# Mutations in a nanobody designed against a Prunus citrate-binding protein-like target

The target was a citrate-binding protein-like sequence from Prunus, possibly a single domain of the protein.

Target sequence: MINGPDSQIINSSYLLQGYNYSSGVWEFEAYGYVPYGTSSVCIMQVFGASAPHATTLMLRVYNGSLMYYTGPVLVPNIYDKWFKLNVIHDVDAAKLKVFIDGSLKLEADGRGGTSHAFKCGVYAQHNDSFYMESRWKHIQVLRK

Starting nanobody, numbered sequentially rather than by an antibody scheme: EVQLVESGGGLVQAGGSLRLSCVASGITDSDSIMAWYRQPPGNERDWVATIGGSSKFYADSVKGRFTVSRDNAKNTLYLQMNSLEPEDTATYYCWDDDDEIWGQGTLVTVSS

Predicted complex (target, then binder):
Amino acid sequence: MINGPDSQIINSSYLLQGYNYSSGVWEFEAYGYVPYGTSSVCIMQVFGASAPHATTLMLRVYNGSLMYYTGPVLVPNIYDKWFKLNVIHDVDAAKLKVFIDGSLKLEADGRGGTSHAFKCGVYAQHNDSFYMESRWKHIQVLRK
Amino acid sequence: EVQLVESGGGLVQAGGSLRLSCVASGITDSDSIMAWYRQPPGNERDWVATIGGSSKFYADSVKGRFTVSRDNAKNTLYLQMNSLEPEDTATYYCWDDDDEIWGQGTLVTVSS
Repeated sequence: MINGPDSQIINSSYLLQGYNYSSGVWEFEAYGYVPYGTSSVCIMQVFGASAPHATTLMLRVYNGSLMYYTGPVLVPNIYDKWFKLNVIHDVDAAKLKVFIDGSLKLEADGRGGTSHAFKCGVYAQHNDSFYMESRWKHIQVLRK
Repeated sequence: EVQLVESGGGLVQAGGSLRLSCVASGITDSDSIMAWYRQPPGNERDWVATIGGSSKFYADSVKGRFTVSRDNAKNTLYLQMNSLEPEDTATYYCWDDDDEIWGQGTLVTVSS
């Protein structure tokens, strides 16, 4: 199942949402791009968790570093270049894996929840940059 | 209002151990993403460790020596620091990502 056109530019606080899922193994695959200057911004997330939490995963950019929430750093400088992002969510095992350019950068536990969706774009965090932008192409959501 | 209070810092000889505590007030769910940071004298705040659910992540400089853990019944985050080195000298801060708050910090000094 393919979501989104060949490329999208998102430059206001907004996240594109894929299909909702509640079980199984799902993968988000896309190429992402963050121009210099976007900081304190979530660019990709797995929405849905056990209350009161909203997300099972957030990938954020702080000063060019791509991070799991506020740490660890997954990639120390992702500005001004396309990167391939793969996020695999095994709902029943409560496990997530994040790959950047084919290299495994993170394995994390799920945070519960009964419904999930992959989202990408820009979503402001505390002390965000005034200008926020991410670009996305070849977005695919795959069930395994 | 959620507050974080760190404790357990102090002066320790190189090779020694300390356990830092971060007690959270007002947190009703213990699955928050929490982290330890440290700020060496005259330097920026550096990430040390993160705990999310049961997943634990460490900076390369502390991996194998430091262990982050959480006691949900006490709303307390811990950092066990072993084999301390003078380069570990810093003020250590607790961070709660879901509530977006910092603690006040606790000073660790490692003497040679």

Every structure and binding outcome described here was computed, and none was measured experimentally.

Candidate 1. The starting design, as first incumbent, received tyrosine in place of Ile33 (CDR1) and glutamate in place of Ser54 (CDR2). Ile33 had packed against target Tyr68, Tyr69 and Arg111, and Ser54 had hydrogen-bonded to target Asp109. Predicted binding was reduced. No reliable binding geometry emerged; glutamate may have repelled Asp109, but the mutations were not tested separately.

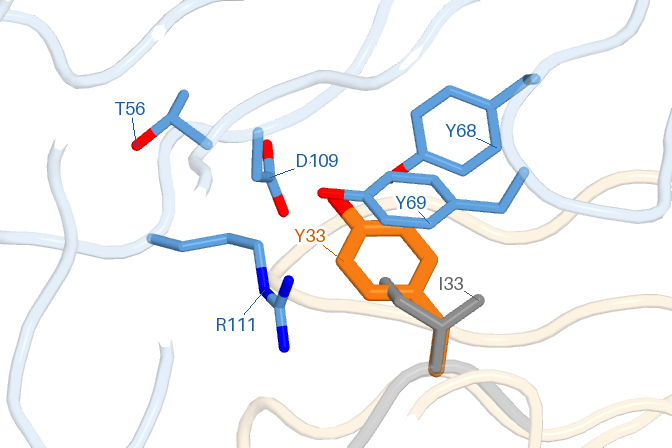
Tyrosine in place of Ile33, overlaid on the earlier pose near target Tyr68, Tyr69 and Arg111, with the old side chain gray, the new one orange and target residues blue. In every panel, a dashed line is a polar contact in that particular model; the discussion ignores those that don't recur across predictions.

Candidate 2. Arginine was put in place of Ser55, a CDR2 residue that hydrogen-bonded to the backbone and side chain of target Asp109. The candidate was inferior by the score and could not be docked with confidence. Although its charge complements aspartate, arginine probably could not reproduce serine's short-range bonds.

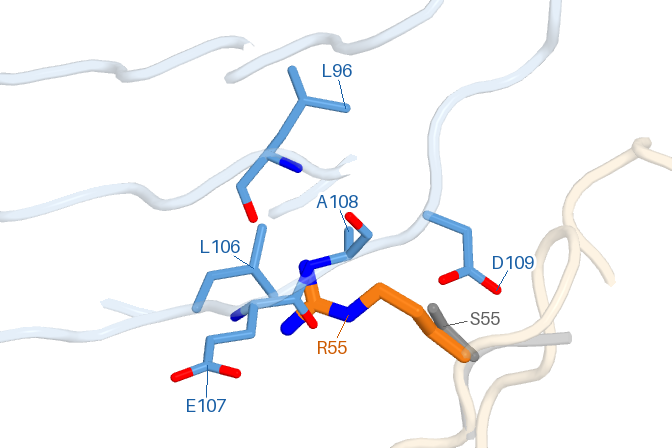
Arginine in place of Ser55, overlaid on the earlier pose near target Leu106, Glu107, Ala108 and Asp109.

Candidate 3. Asparagine was introduced in place of both Ile33, which lay against target Tyr68, Tyr69 and Arg111, and Asp98 in CDR3, which hydrogen-bonded to target His53 and formed a salt bridge with Arg111. The pair was predicted to be harmful. The binder's placement became uncertain, plausibly through loss of nonpolar packing, of the charge pairing, or of both.

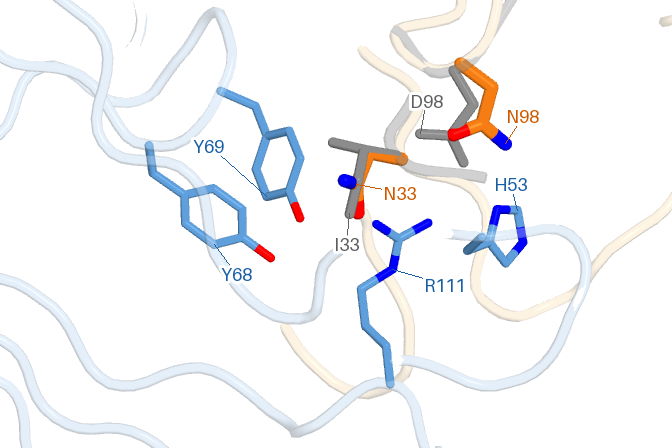
Asparagines in place of Ile33 and Asp98, overlaid on the earlier pose near target His53, Tyr68, Tyr69 and Arg111.

Candidate 4. This candidate carried phenylalanine in place of Asp31 (CDR1), whose contact had been a backbone hydrogen bond to target Arg111. Predicted binding was greatly improved, and it became the incumbent. Phe31 kept that bond and packed against target Ser50, His53, Gly110, Arg111 and Gly112. The ring probably covered a loop surface that aspartate had left unused.

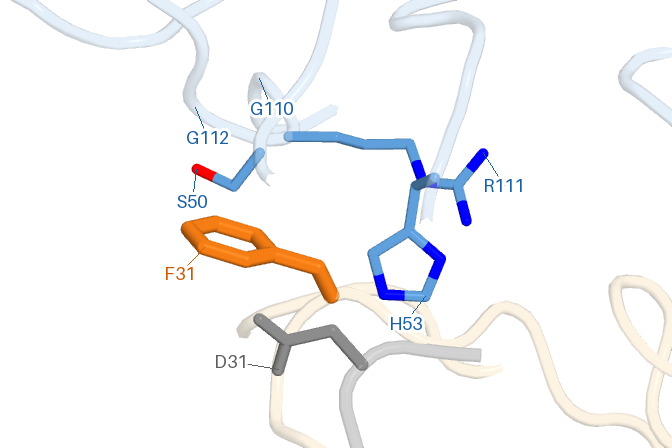
Phenylalanine in place of Asp31, with target Ser50, His53, Gly110, Arg111 and Gly112.

Candidate 5. Tryptophan was tried in place of Ile33, the binder residue resting on target Tyr68, Tyr69 and Arg111. The result was a far poorer predicted binder, and the incumbent stayed. With no dependable model of the complex, the cause was unclear; the large ring may have been hard to accommodate in this particular sequence context.

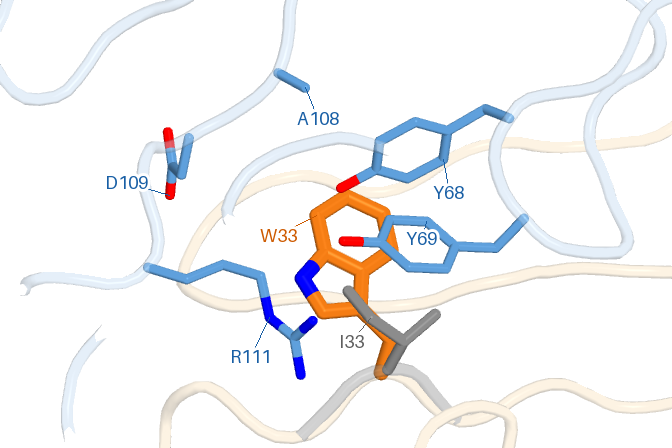
Tryptophan in place of Ile33, overlaid on the earlier pose near target Tyr68, Tyr69, Asp109 and Arg111.

Candidate 6. Leucine was placed in CDR2 in place of Gly52, which had only grazed target Asp109. The candidate was predicted to bind more tightly and became the incumbent, retaining Phe31. Leu52 packed against target Asp109 and Arg111, while binder Ile33 lost contact with target Tyr68 and the backbone of binder Ser55 lost its bond to Asp109. Filling the space beside glycine apparently outweighed these losses.

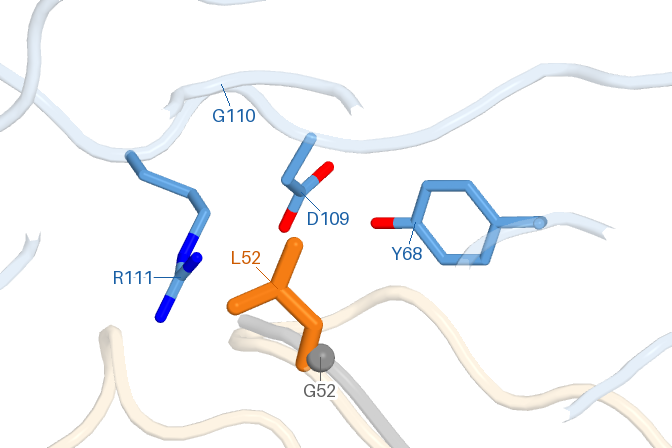
Leucine in place of Gly52, with target Tyr68, Asp109, Gly110 and Arg111.

Candidate 7. The mutation was asparagine in place of Thr50, a CDR2 residue hydrogen-bonded to the backbone of target Gly71. It was predicted to be harmful. Asn50 made the equivalent bond, but binder Asp98 lost its hydrogen bond to target His53. The differently shaped side chain may have shifted the binder enough to disturb that distant contact.

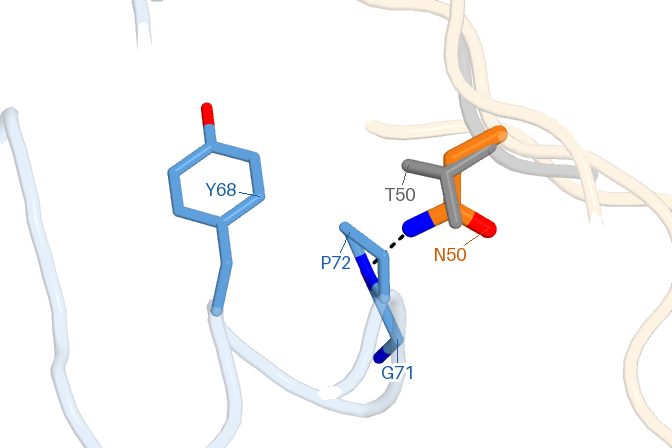
Asparagine in place of Thr50, with target Tyr68, Gly71 and Pro72.

Candidate 8. Asparagine in place of Phe31 was combined with valine in place of Ile33. Phe31 had covered the target loops around His53 and Arg111, and Ile33 had touched target Tyr69 and Arg111. This candidate was predicted to bind more weakly. Asn31 contacted only Arg111, and Val33 only Tyr69. Binder Ser55 regained its backbone bond to target Asp109, but binder Asp98 lost its bond to His53. Reduced packing by the smaller side chains was the likely cause.

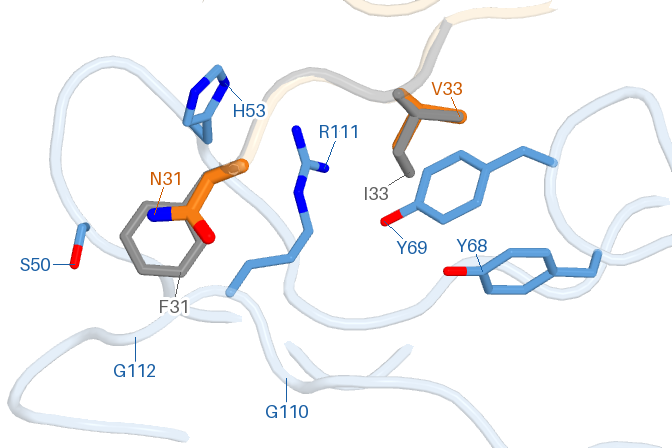
Asparagine in place of Phe31 and valine in place of Ile33, with target Ser50, His53, Tyr68, Tyr69 and Arg111.

Candidate 9. Isoleucine was tested in place of Leu52, which lay against target Asp109 and Arg111. By the score, the candidate was far inferior. Ile52 contacted target Tyr68 and Tyr69 instead. Binder Phe31 left target Ser50 and Gly112, binder Thr50 lost its bond to Gly71, and binder Trp95 and Glu100 met target His126. Branching next to the backbone may have forced a less favorable orientation.

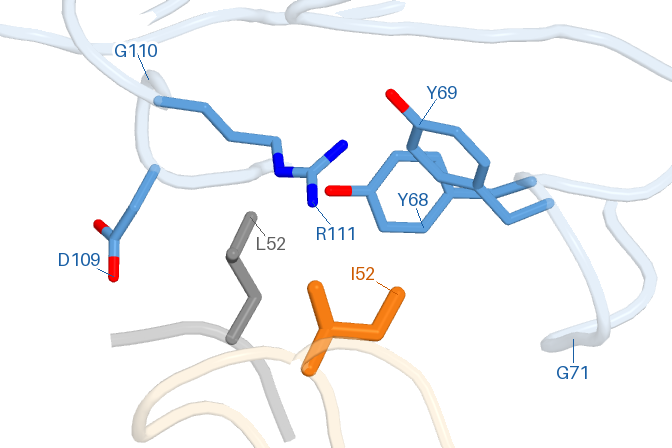
Isoleucine in place of Leu52, with target Tyr68, Tyr69, Asp109 and Arg111.

Candidate 10. In CDR3, asparagine stood in place of Asp99, which had no persistent contact with the target. Predicted binding was essentially unchanged, and the mutation was not carried forward. Asn99 was equally unengaged, suggesting that the charge here mattered little.

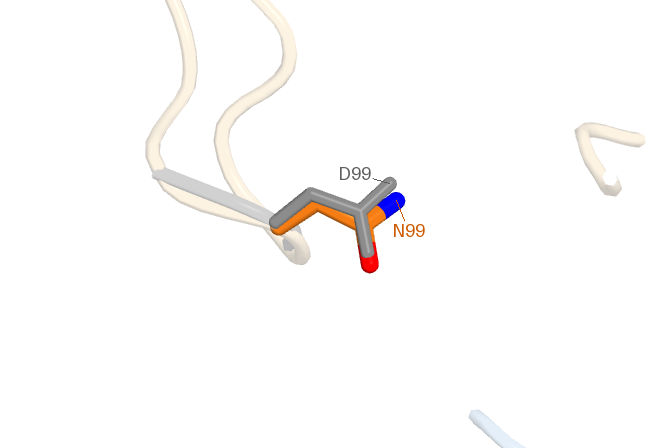
Asparagine in place of Asp99, with no target residue close enough to be drawn.

Candidate 11. Leucine was introduced in place of Ser32, a CDR1 residue in marginal contact with target His53 and Arg111. Predicted binding was sharply reduced. Leu32 packed on both residues, but the neighboring binder Phe31 lost its contact with His53. Leucine probably competed for a surface that the aromatic ring had used better.

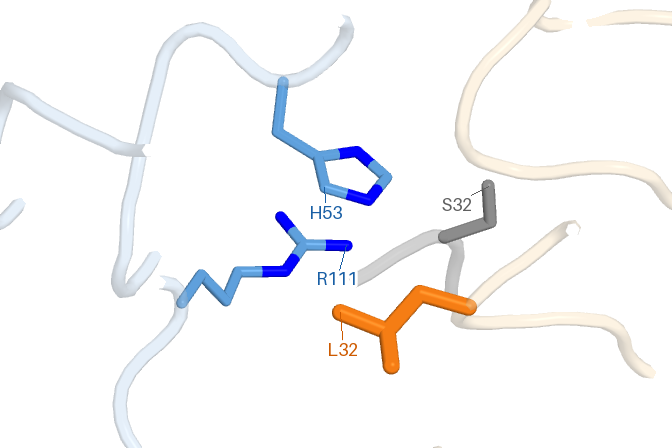
Leucine in place of Ser32, with target His53 and Arg111.

Candidate 12. Methionine was put in place of Leu52, the binder residue packed against target Asp109 and Arg111. The exchange was predicted to be harmless but brought no clear gain, so leucine was kept. Met52 held the same contacts, while binder Asp29 gained packing on target His53 and binder Asp97 a hydrogen bond to target Thr70. Like leucine, methionine is unbranched next to the backbone, which may explain its fit.

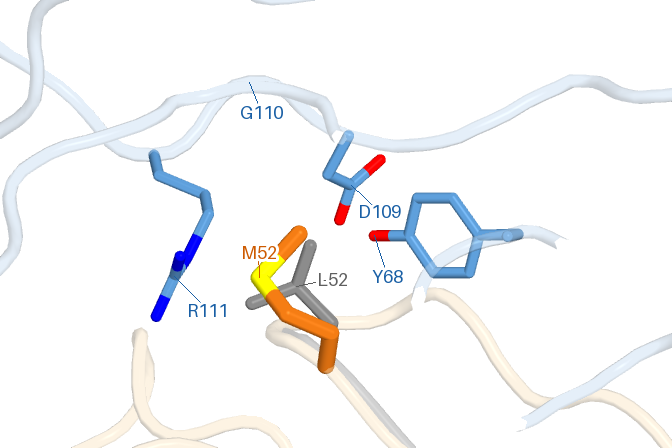
Methionine in place of Leu52, with target Tyr68, Asp109, Gly110 and Arg111.

Candidate 13. Two mutations were made: leucine in place of Ile33, which touched target Tyr69 and Arg111, and alanine in place of Ser55, which hydrogen-bonded to target Asp109. The candidate was a much poorer predicted binder. Leu33 packed on Tyr68 and Tyr69 but not Arg111, and Ala55 bonded to Asp109 only through its own backbone. Loss of the serine hydroxyl was a plausible cause, although a contribution from Leu33 could not be excluded.

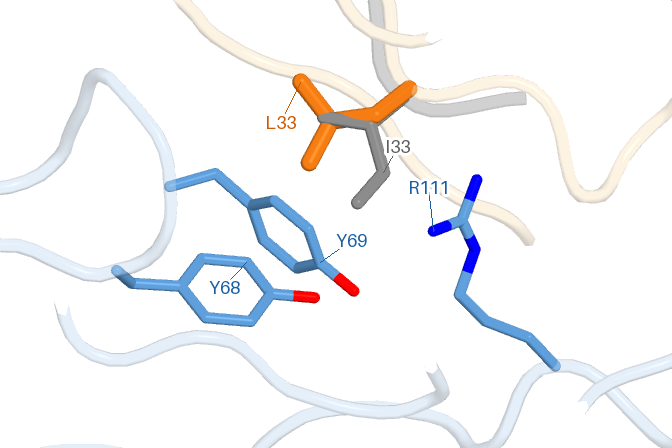
Leucine in place of Ile33, with target Tyr68, Tyr69 and Arg111.

Candidate 14. Threonine in place of Asp29 (CDR1) was paired with arginine in place of Glu100 (CDR3). Asp29 had hydrogen-bonded to target His53, whereas Glu100 had merely brushed target Gln125 and His126. Together they were predicted to be very harmful. Thr29 made no lasting contact, and Arg100 bonded to Gln125 but sat near the positively charged target Arg60. Binder Asp97 gained packing on target Thr70, while binder Phe31 lost Ser50, His53 and Gly112. Both charge repulsion and a loosened CDR1 could have contributed.

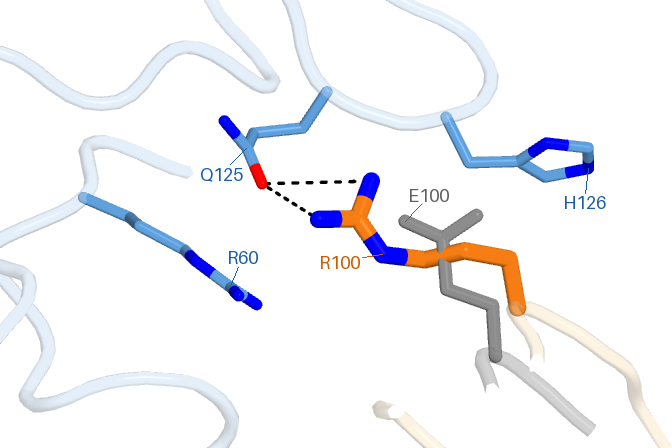
Arginine in place of Glu100, with target Arg60, Gln125 and His126.

Candidate 15. Asparagine was tried in place of Ser55, whose side chain hydrogen-bonded to both the backbone and the carboxylate of target Asp109. The candidate was predicted to bind more weakly. Asn55 packed on target Ala108 and Asp109 and kept the bond to the target backbone, but not that to the carboxylate. As with arginine and alanine, the result suggested that a small hydroxyl suited this site best.

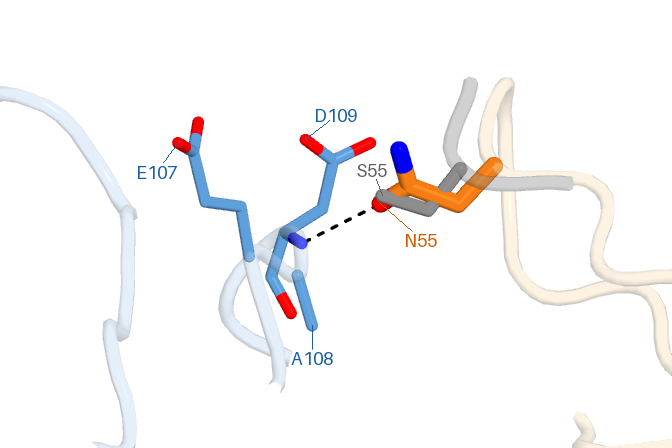
Asparagine in place of Ser55, with target Glu107, Ala108 and Asp109.

Candidate 16. The incumbent received tryptophan in place of Ile33, which contacted target Tyr69 and Arg111, and arginine in place of Gly53 (CDR2), which scarcely reached target Asp109. The candidate was superior by the score and became the incumbent. Trp33 spread across target Tyr68, Tyr69, Thr70 and Gly71, Arg53 packed on Asp109, and binder Ser55 recovered its backbone bond to Asp109. Broader packing and a positive charge near the aspartate may both have helped, but neither mutation was isolated in this background. Tryptophan had fared badly in candidate 5, so its fit probably depended on Leu52, Arg53 or both.

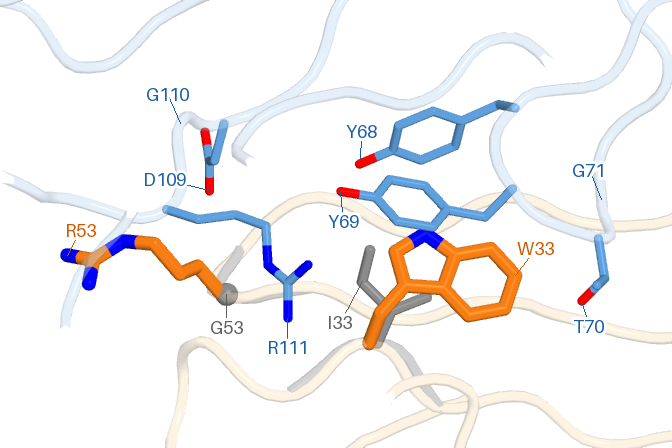
Tryptophan in place of Ile33 and arginine in place of Gly53, with target Tyr68, Tyr69, Thr70, Gly71 and Asp109.

Candidate 16, carrying Phe31, Trp33, Leu52 and Arg53, was the best design overall. It was a far better predicted binder than the starting nanobody, and its interface was modelled with confidence.

Final sequence: EVQLVESGGGLVQAGGSLRLSCVASGITDSFSWMAWYRQPPGNERDWVATILRSSKFYADSVKGRFTVSRDNAKNTLYLQMNSLEPEDTATYYCWDDDDEIWGQGTLVTVSS

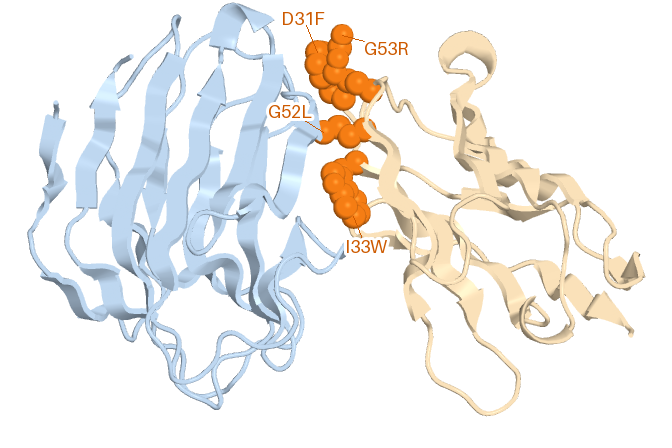
The final complex, with the target pale blue, the binder pale orange and the side chains that differ from the start as orange spheres.

For this target, the predictions favored an aromatic ring at binder position 31, against the target's His53 and Arg111 loops, and leucine or methionine at 52, beside Arg111. Tryptophan at 33, covering target Tyr68 to Gly71, was favored only alongside Leu52 and Arg53. Target Asp109 was best served by small hydroxyls at binder positions 54 and 55, with the evidence clearest for Ser55.

The final model also retained binder Asp97 and Asp98 in salt bridges with target Arg60 and Arg111, respectively, and Asp29 and Asp98 bonded to target His53. Binder Tyr37, Trp95 and Thr50 hydrogen-bonded to target Thr70 or Gly71, and binder Trp47 and Phe57 packed around target Pro72. Of these positions, only 50 was mutated alone, and threonine was preferred to asparagine.

The predictions argued against isoleucine at binder position 52, bulk at 32 and replacement of Ser55. Less certainly, since the mutations came in pairs, they disfavored removing the aspartates at 29 and 98 or placing like charges near target Asp109 and Arg60.